Editing a minibinder against a WG repeat protein

The starting design was a 65-residue minibinder that laid two helices against its target, a WG repeat protein from Bacteroidota. All structures and binding outcomes described here were predicted by computation, and none was measured in an experiment.

Target sequence: MKVKILIYLCLFVLTSNSLYAQYSYTMVNDSAGIYLTFEDFEAGKLTNGFKPYQKNYSLWPQGFFKNKDIELKTPDTSVIYRRSDIWGYTDHKGRLIRVFNDKHYKVLCDKGLIIYIIYSPTRTSYHFSKTLNDPINRLTKNNLAAIYIDNPDLLQRINSIKKKHWLTWDVKKESYFINELFLE

Starting binder sequence: DKFKEFIKDFGYYFKKDIQYIIFLIDLILNVDEDSEDYDRYASALKNRAQDFLEDFPRFLYKRSQ

A model of the two together, with the target as the first chain:
Amino acid sequence: MKVKILIYLCLFVLTSNSLYAQYSYTMVNDSAGIYLTFEDFEAGKLTNGFKPYQKNYSLWPQGFFKNKDIELKTPDTSVIYRRSDIWGYTDHKGRLIRVFNDKHYKVLCDKGLIIYIIYSPTRTSYHFSKTLNDPINRLTKNNLAAIYIDNPDLLQRINSIKKKHWLTWDVKKESYFINELFLE
Amino acid sequence: DKFKEFIKDFGYYFKKDIQYIIFLIDLILNVDEDSEDYDRYASALKNRAQDFLEDFPRFLYKRSQ
Repeated sequence: MKVKILIYLCLFVLTSNSLYAQYSYTMVNDSAGIYLTFEDFEAGKLTNGFKPYQKNYSLWPQGFFKNKDIELKTPDTSVIYRRSDIWGYTDHKGRLIRVFNDKHYKVLCDKGLIIYIIYSPTRTSYHFSKTLNDPINRLTKNNLAAIYIDNPDLLQRINSIKKKHWLTWDVKKESYFINELFLE
Repeated sequence: DKFKEFIKDFGYYFKKDIQYIIFLIDLILNVDEDSEDYDRYASALKNRAQDFLEDFPRFLYKRSQ
């Protein structure tokens, strides 16, 4: 098992190419920068915007194990944004990150239900919100039932599929199976 | 020289990602395959590898412009 996992990782690294740009789960923008407010995000208004992978620019949480505020580095300056002061950002790789409760949530899908992933050094977890401006909760049956208590038909449909299938990716619809329940 | 610059650019954008992957591999090698920790670390490693596979083609494309 351990040797097989290492072999698969090496094969992934060795076979990397541009094909995954067409099937990315992650929401990616053509511009990187800070969204100070949700209204700025809706308007497409970036503070200190730059192009992803622009040489000598980075926008990423500080440090490997330390402060998780957001550091923008440019050739001339370094600016730190506090997690409490912004709605979110598009990082230097073009990935959309929402900041909520001092945590960084990478947006995976925004079709009907917003799906996020959060990383820690030793684990990952999936989260959701009704909209990109609503509170984020861990993706569980109990939290979905609490948030969507006013929509029993939707809750019945959620309960009719097994949880292990919620995050199955539908390549044609570019969404997870659970998202499809929220679009129809 | 162009190869050296490519390696510098790759390191600039992916060094942290590679460090996380190496960290997780080390953790996986030191836990029992039947433990909850193994499953947790393996899932994290899969997601980190998937992120790299999504990011690297975009890095190559953007760098070519």

On the binder's first helix, Tyr13, Phe14 and Asp17 gathered around target Lys93, while Tyr20 lay against target Phe64 and Pro121. On the second, Asp51 formed a salt bridge with target Lys106, and Asp55 paired with target Lys93 and Arg95. Each variant was made from the best design so far and compared with it, and its edits were kept only if the prediction improved.

With valine in place of Ile28 and tyrosine in place of Phe56, the binder's predicted hold was essentially unchanged. Position 28 made no lasting contact with either side chain. Tyr56 reached target Leu14, to no evident benefit.

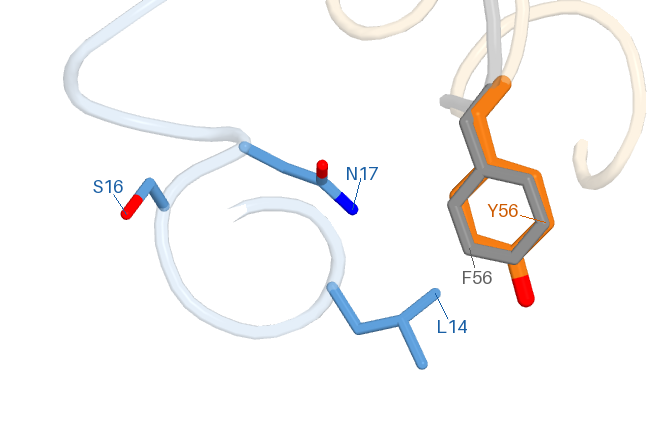
Tyrosine (orange) in place of Phe56 (gray), with target Leu14, Ser16 and Asn17 (blue). The close-ups each come from a single predicted structure, whose polar contacts are dashed; the text follows the consensus of the predictions, so the two can differ.

Glutamine in place of Glu54 and alanine in place of Pro57 amounted to a predicted setback. Glu54 had hydrogen-bonded to target Thr26, whereas the neutral amide did not, and binder Asp51 lost its bond to target Tyr119. The carboxylate may have been the better acceptor, although the proline edit could also have contributed.

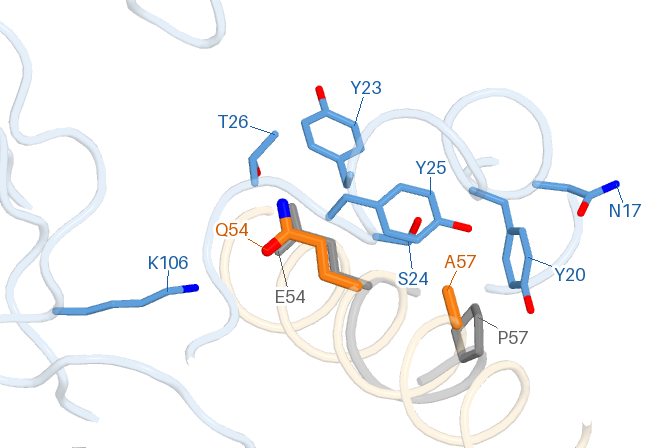
Glutamine in place of Glu54 and alanine in place of Pro57, with target Asn17, Thr26 and Lys106.

When modelled, leucine in place of Arg40 and valine in place of Ala49 looked like an even trade. Leucine could not reproduce arginine's hydrogen bonds to target Thr122, but valine settled against target Phe12, perhaps offsetting the loss.

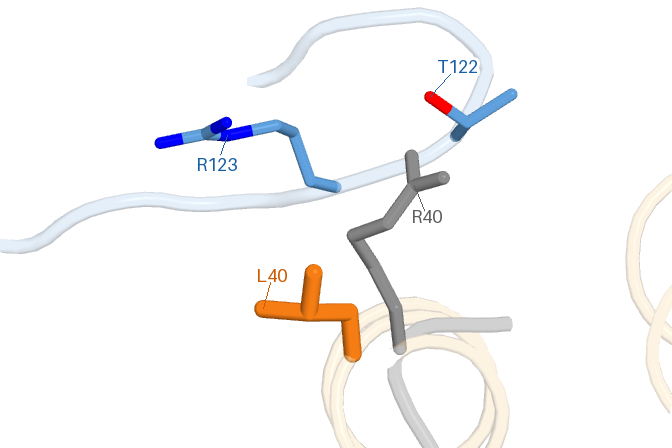
Leucine in place of Arg40, with target Thr122 and Arg123.

Predicted engagement by the variant with isoleucine in place of Lys16, alanine in place of Tyr20, aspartate in place of Phe23 and tyrosine in place of Pro57 waned. No reliable bound arrangement emerged. The original residues at 16, 20 and 23 had covered target Trp60, Phe64, Pro121 and Thr122, a largely nonpolar surface probably ill suited to a stubby alanine or a charged aspartate.

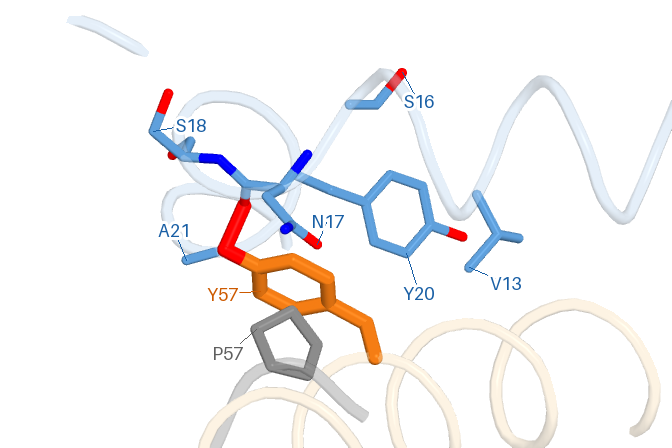
Tyrosine in place of Pro57, with target Ser16, Asn17 and Tyr20.

For alanine in place of Asn47, lysine in place of Gln50, glutamate in place of Asp51 and tyrosine in place of Arg58, computed binding was up. The binder shifted, and Tyr58 lay against target Tyr53 as well as Val28. Positions 47 and 51 gave up their polar bonds, but binder Tyr20 and Arg48 gained hydrogen bonds to the target backbone at Phe64 and Ser120, respectively. No edit could be credited alone, and all four were carried forward.

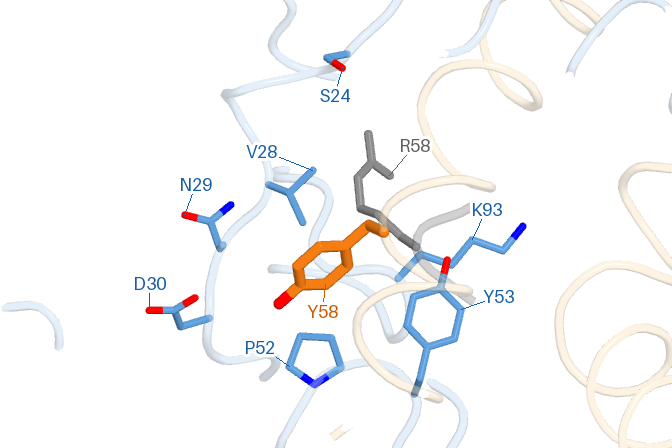
Tyrosine in place of Arg58, with target Val28 and Tyr53.

With arginine in place of Leu24 and leucine in place of Ala49, the predicted hold loosened sharply. Position 24 exchanged packing against target Thr122 for a hydrogen bond to the neighbouring Pro121 backbone, and binder Tyr20 lost its bond to target Phe64. Leu49 found no steady partner. A charge at a packing site, or added bulk at 49, may have been responsible.

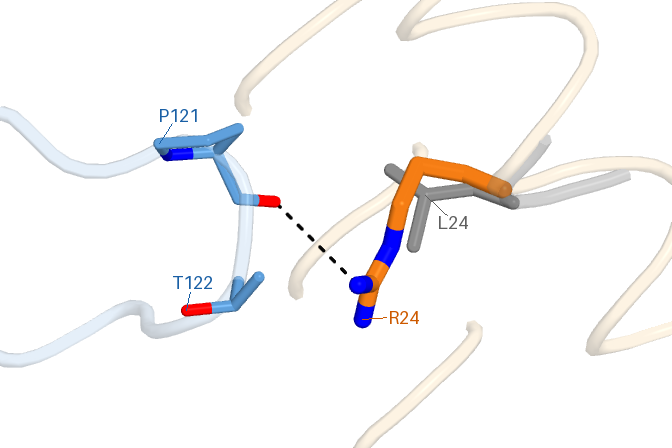
Arginine in place of Leu24, with target Pro121 and Thr122.

Leucine in place of Ala47 and lysine in place of Leu53 added up to a computed setback. Leu47 fitted more closely against target Ile117 and Thr124, but Lys53 gave up leucine's contact with target Tyr23, and binder Tyr20 again lost its hydrogen bond. The extra packing apparently did not compensate.

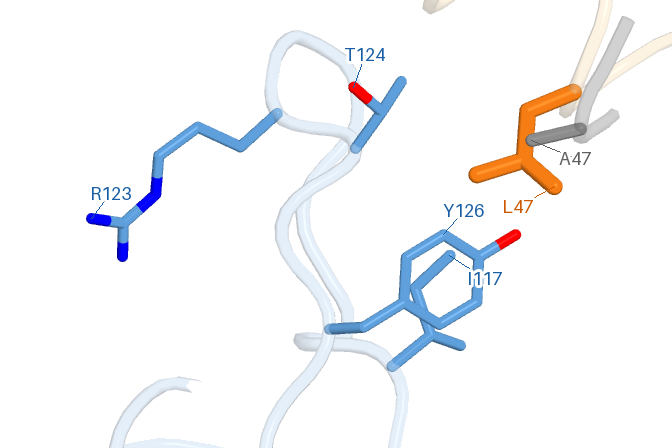
Leucine in place of Ala47, with target Ile117 and Thr124.

Checked in silico, histidine in place of Phe52 and asparagine in place of Phe59 looked like a severe downgrade. The binder could not be placed with confidence. Phe59 had rested on target Tyr53, while Phe52 had no steady target contact, so the polar replacements may have disturbed either the interface or the binder's own packing.

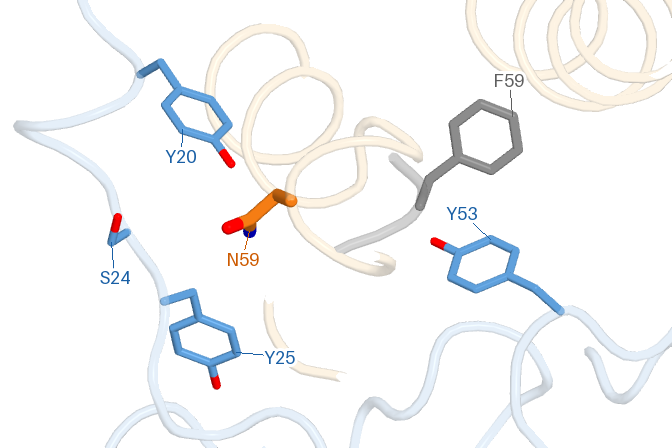
Asparagine in place of Phe59, overlaid on the earlier design's pose, with target Tyr25 and Tyr53.

Modelled engagement by the variant with arginine in place of Phe14 and phenylalanine in place of Ile21 fell steeply. Its position on the target was uncertain. Ile21 had made no regular contact, but Phe14 had lain against target Tyr53 and Lys93, where arginine would plausibly bring like charges together.

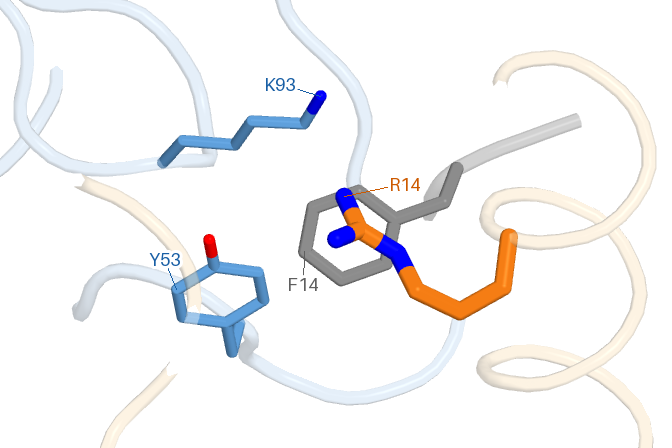
Arginine in place of Phe14, overlaid on the earlier design's pose, with target Tyr53 and Lys93.

For aspartate in place of Glu5 and valine in place of Phe14, predicted binding was far down. No dependable complex was obtained. Both edits shortened side chains, possibly putting the salt bridge from position 5 to target Lys55 out of reach and leaving target Tyr53 and Lys93 less covered.

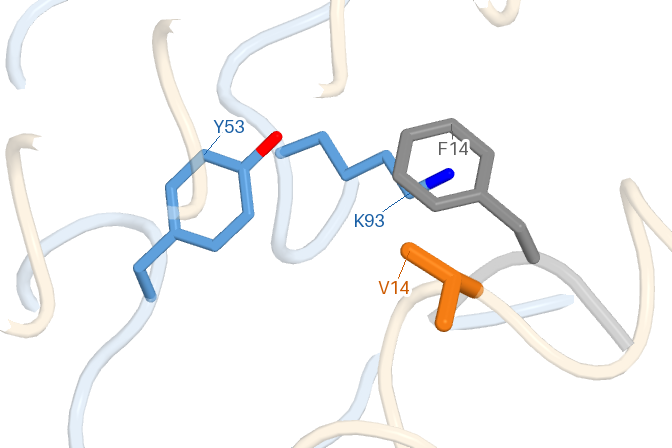
Valine in place of Phe14, with target Tyr53 and Lys93.

With leucine in place of both Tyr13 and Phe52, alanine in place of Pro57 and arginine in place of Tyr58, the modelled hold loosened greatly. The binder moved, and position 13 lost its hydrogen bonds to the target backbone at Tyr53 and Gln54. Positions 57 and 58 let go of target Tyr20 and Tyr53, respectively, and the bond to target Phe64 disappeared. The cost could not be assigned to any one edit.

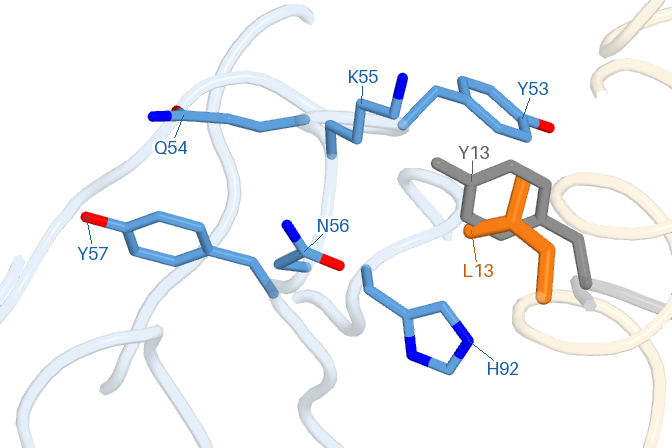
Leucine in place of Tyr13, with target Tyr53, Gln54 and His92.

Phenylalanine in place of Tyr20 and arginine in place of Tyr58 were together a predicted setback. Arg58 traded contact with target Tyr53 for a hydrogen bond to target Ser24. Phe20 still covered target Phe64 and Pro121 but lacked the hydroxyl that had bonded to the backbone there, suggesting that tyrosine supplied more than a ring.

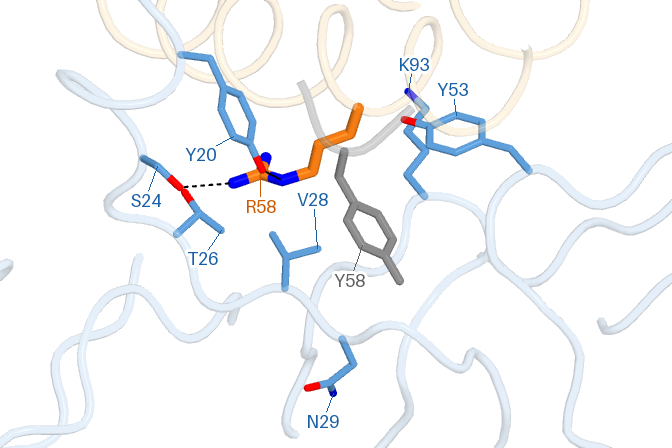
Arginine in place of Tyr58, with target Ser24, Val28 and Tyr53.

On computation, tyrosine in place of Arg40, isoleucine in place of Phe52, arginine in place of Pro57 and threonine in place of Tyr58 looked like a downgrade. Tyr40 and Arg57 reached target Arg123 and Ala21, while Thr58 lost target Val28. As the binder shifted, its Phe14 left target Lys93 and the bonds from its Tyr20 and Arg48 to their former backbone partners broke, which may have outweighed the gains.

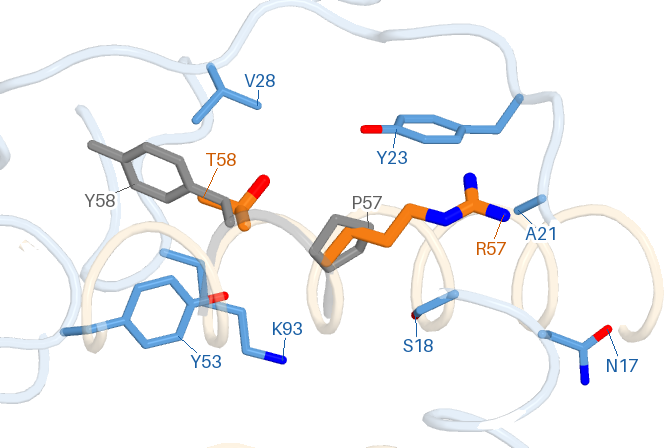
Threonine in place of Tyr58 and arginine in place of Pro57, with target Ala21, Val28 and Tyr53.

Predicted engagement by the variant with asparagine in place of Tyr13 and arginine in place of Tyr58 intensified. Asn13 stayed against target Tyr53 and His92 and made a backbone hydrogen bond to the latter, so tyrosine's bonds seemed dispensable. Arg58 kept the packing on target Val28 and Tyr53, adding a salt bridge to target Asp30 and bonds to the target backbone at Asn29 and Lys93. Arginine had not formed this network in earlier designs, so its value probably depended on its surroundings. Both edits were kept.

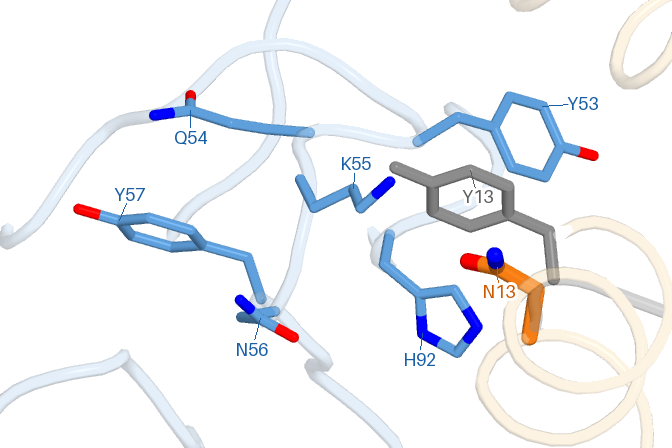
Asparagine in place of Tyr13, with target Tyr53 and His92.

For tryptophan in place of Phe14, histidine in place of Tyr41, threonine in place of Ser43 and asparagine in place of Phe56, computed binding was down heavily. The model gave no trustworthy placement. Of the replaced residues, only Phe14 had been firmly against the target, and a larger ring may not have fitted there, though the other edits could have harmed the fold.

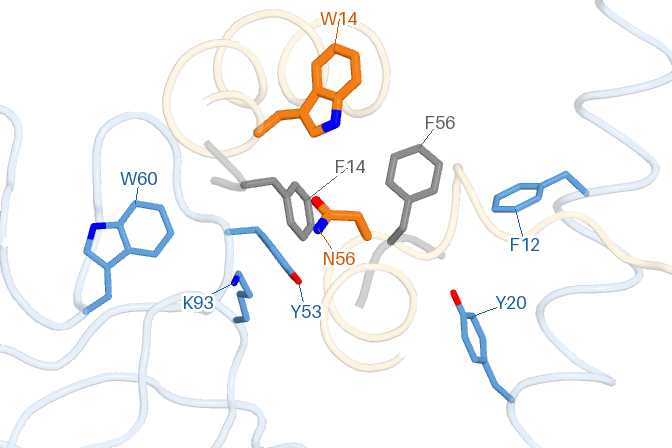
Tryptophan in place of Phe14 and asparagine in place of Phe56, overlaid on the earlier design's pose, with target Phe12, Tyr53 and Lys93.

With valine in place of Tyr12 and tyrosine in place of Glu51, the predicted hold stayed about the same. Valine touched only Asn56 of the target stretch from Asn56 to Ser58 that tyrosine had covered. Position 51 exchanged a salt bridge to target Lys106 for packing against target Leu108 and Ile117, and the gains and losses seemingly cancelled.

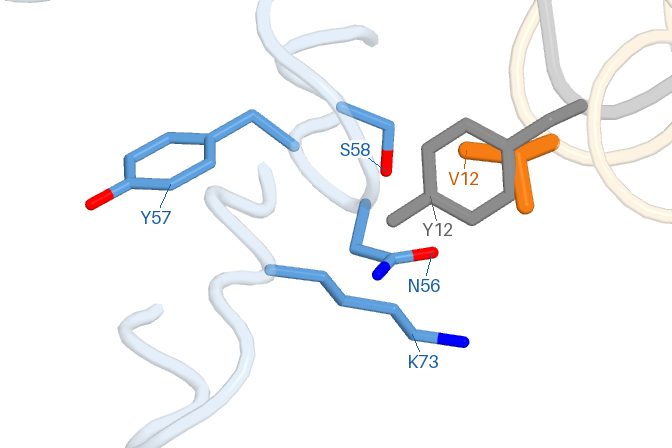
Valine in place of Tyr12, with target Asn56, Tyr57 and Ser58.

Phenylalanine in place of Tyr12 and glutamate in place of Ser43 amounted to a predicted improvement. The ring still covered target Asn56, Tyr57 and Ser58, without the hydrogen bond, and the longer Glu43 rested on target Thr124, which serine had only grazed. Binder Ile21 also met target Phe12, and binder Ile25 and Leu29 met target Tyr8. This wider nonpolar contact may explain the gain, and both edits were kept.

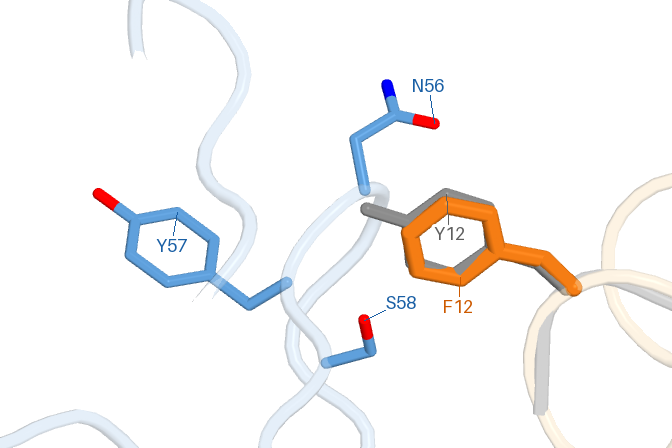
Phenylalanine in place of Tyr12, the old binder overlaid on the new pose, with target Asn56, Tyr57 and Ser58.

That variant was the best overall, with a confidently modelled interface and far better predicted binding than the start. It differed from the starting binder by Phe12, Asn13, Glu43, Ala47, Lys50 and Glu51, position 58 having returned to arginine.

Final binder sequence: DKFKEFIKDFGFNFKKDIQYIIFLIDLILNVDEDSEDYDRYAEALKARAKEFLEDFPRFLYKRSQ

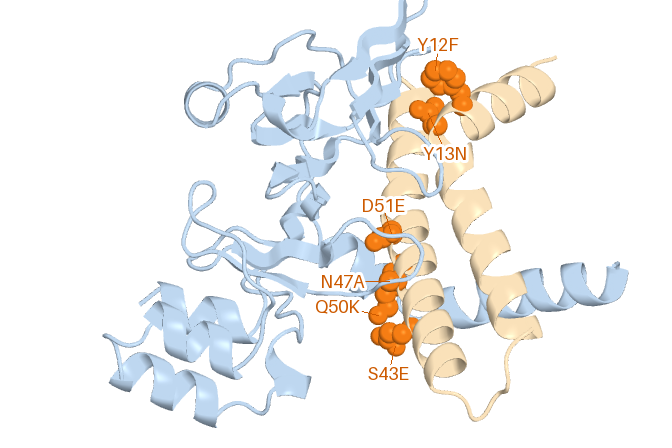
The final complex, with the target pale blue, the binder pale orange and side chains that differ from the start as orange spheres.

On the binder's first helix, the predictions favored phenylalanine at 14 against target Tyr53 and Lys93, and tyrosine at 20 to both cover and hydrogen-bond to target Phe64. Nonpolar side chains at 12, 21, 23, 24, 25 and 29 extended the interface, with asparagine at 13 and acids at 5 and 17 facing target Lys55 and Lys93. On the second helix, they favored acids at 54 and 55 for target Thr26 and Arg95, arginines at 48 and 58 to bond to the target backbone, and phenylalanines at 52 and 59. Since the edits came in groups, these preferences remain inferences. The changes to avoid appeared to be replacing Phe14, removing the hydroxyl or ring of Tyr20, placing charges at 23, 24 or 53, and making 52 and 59 polar.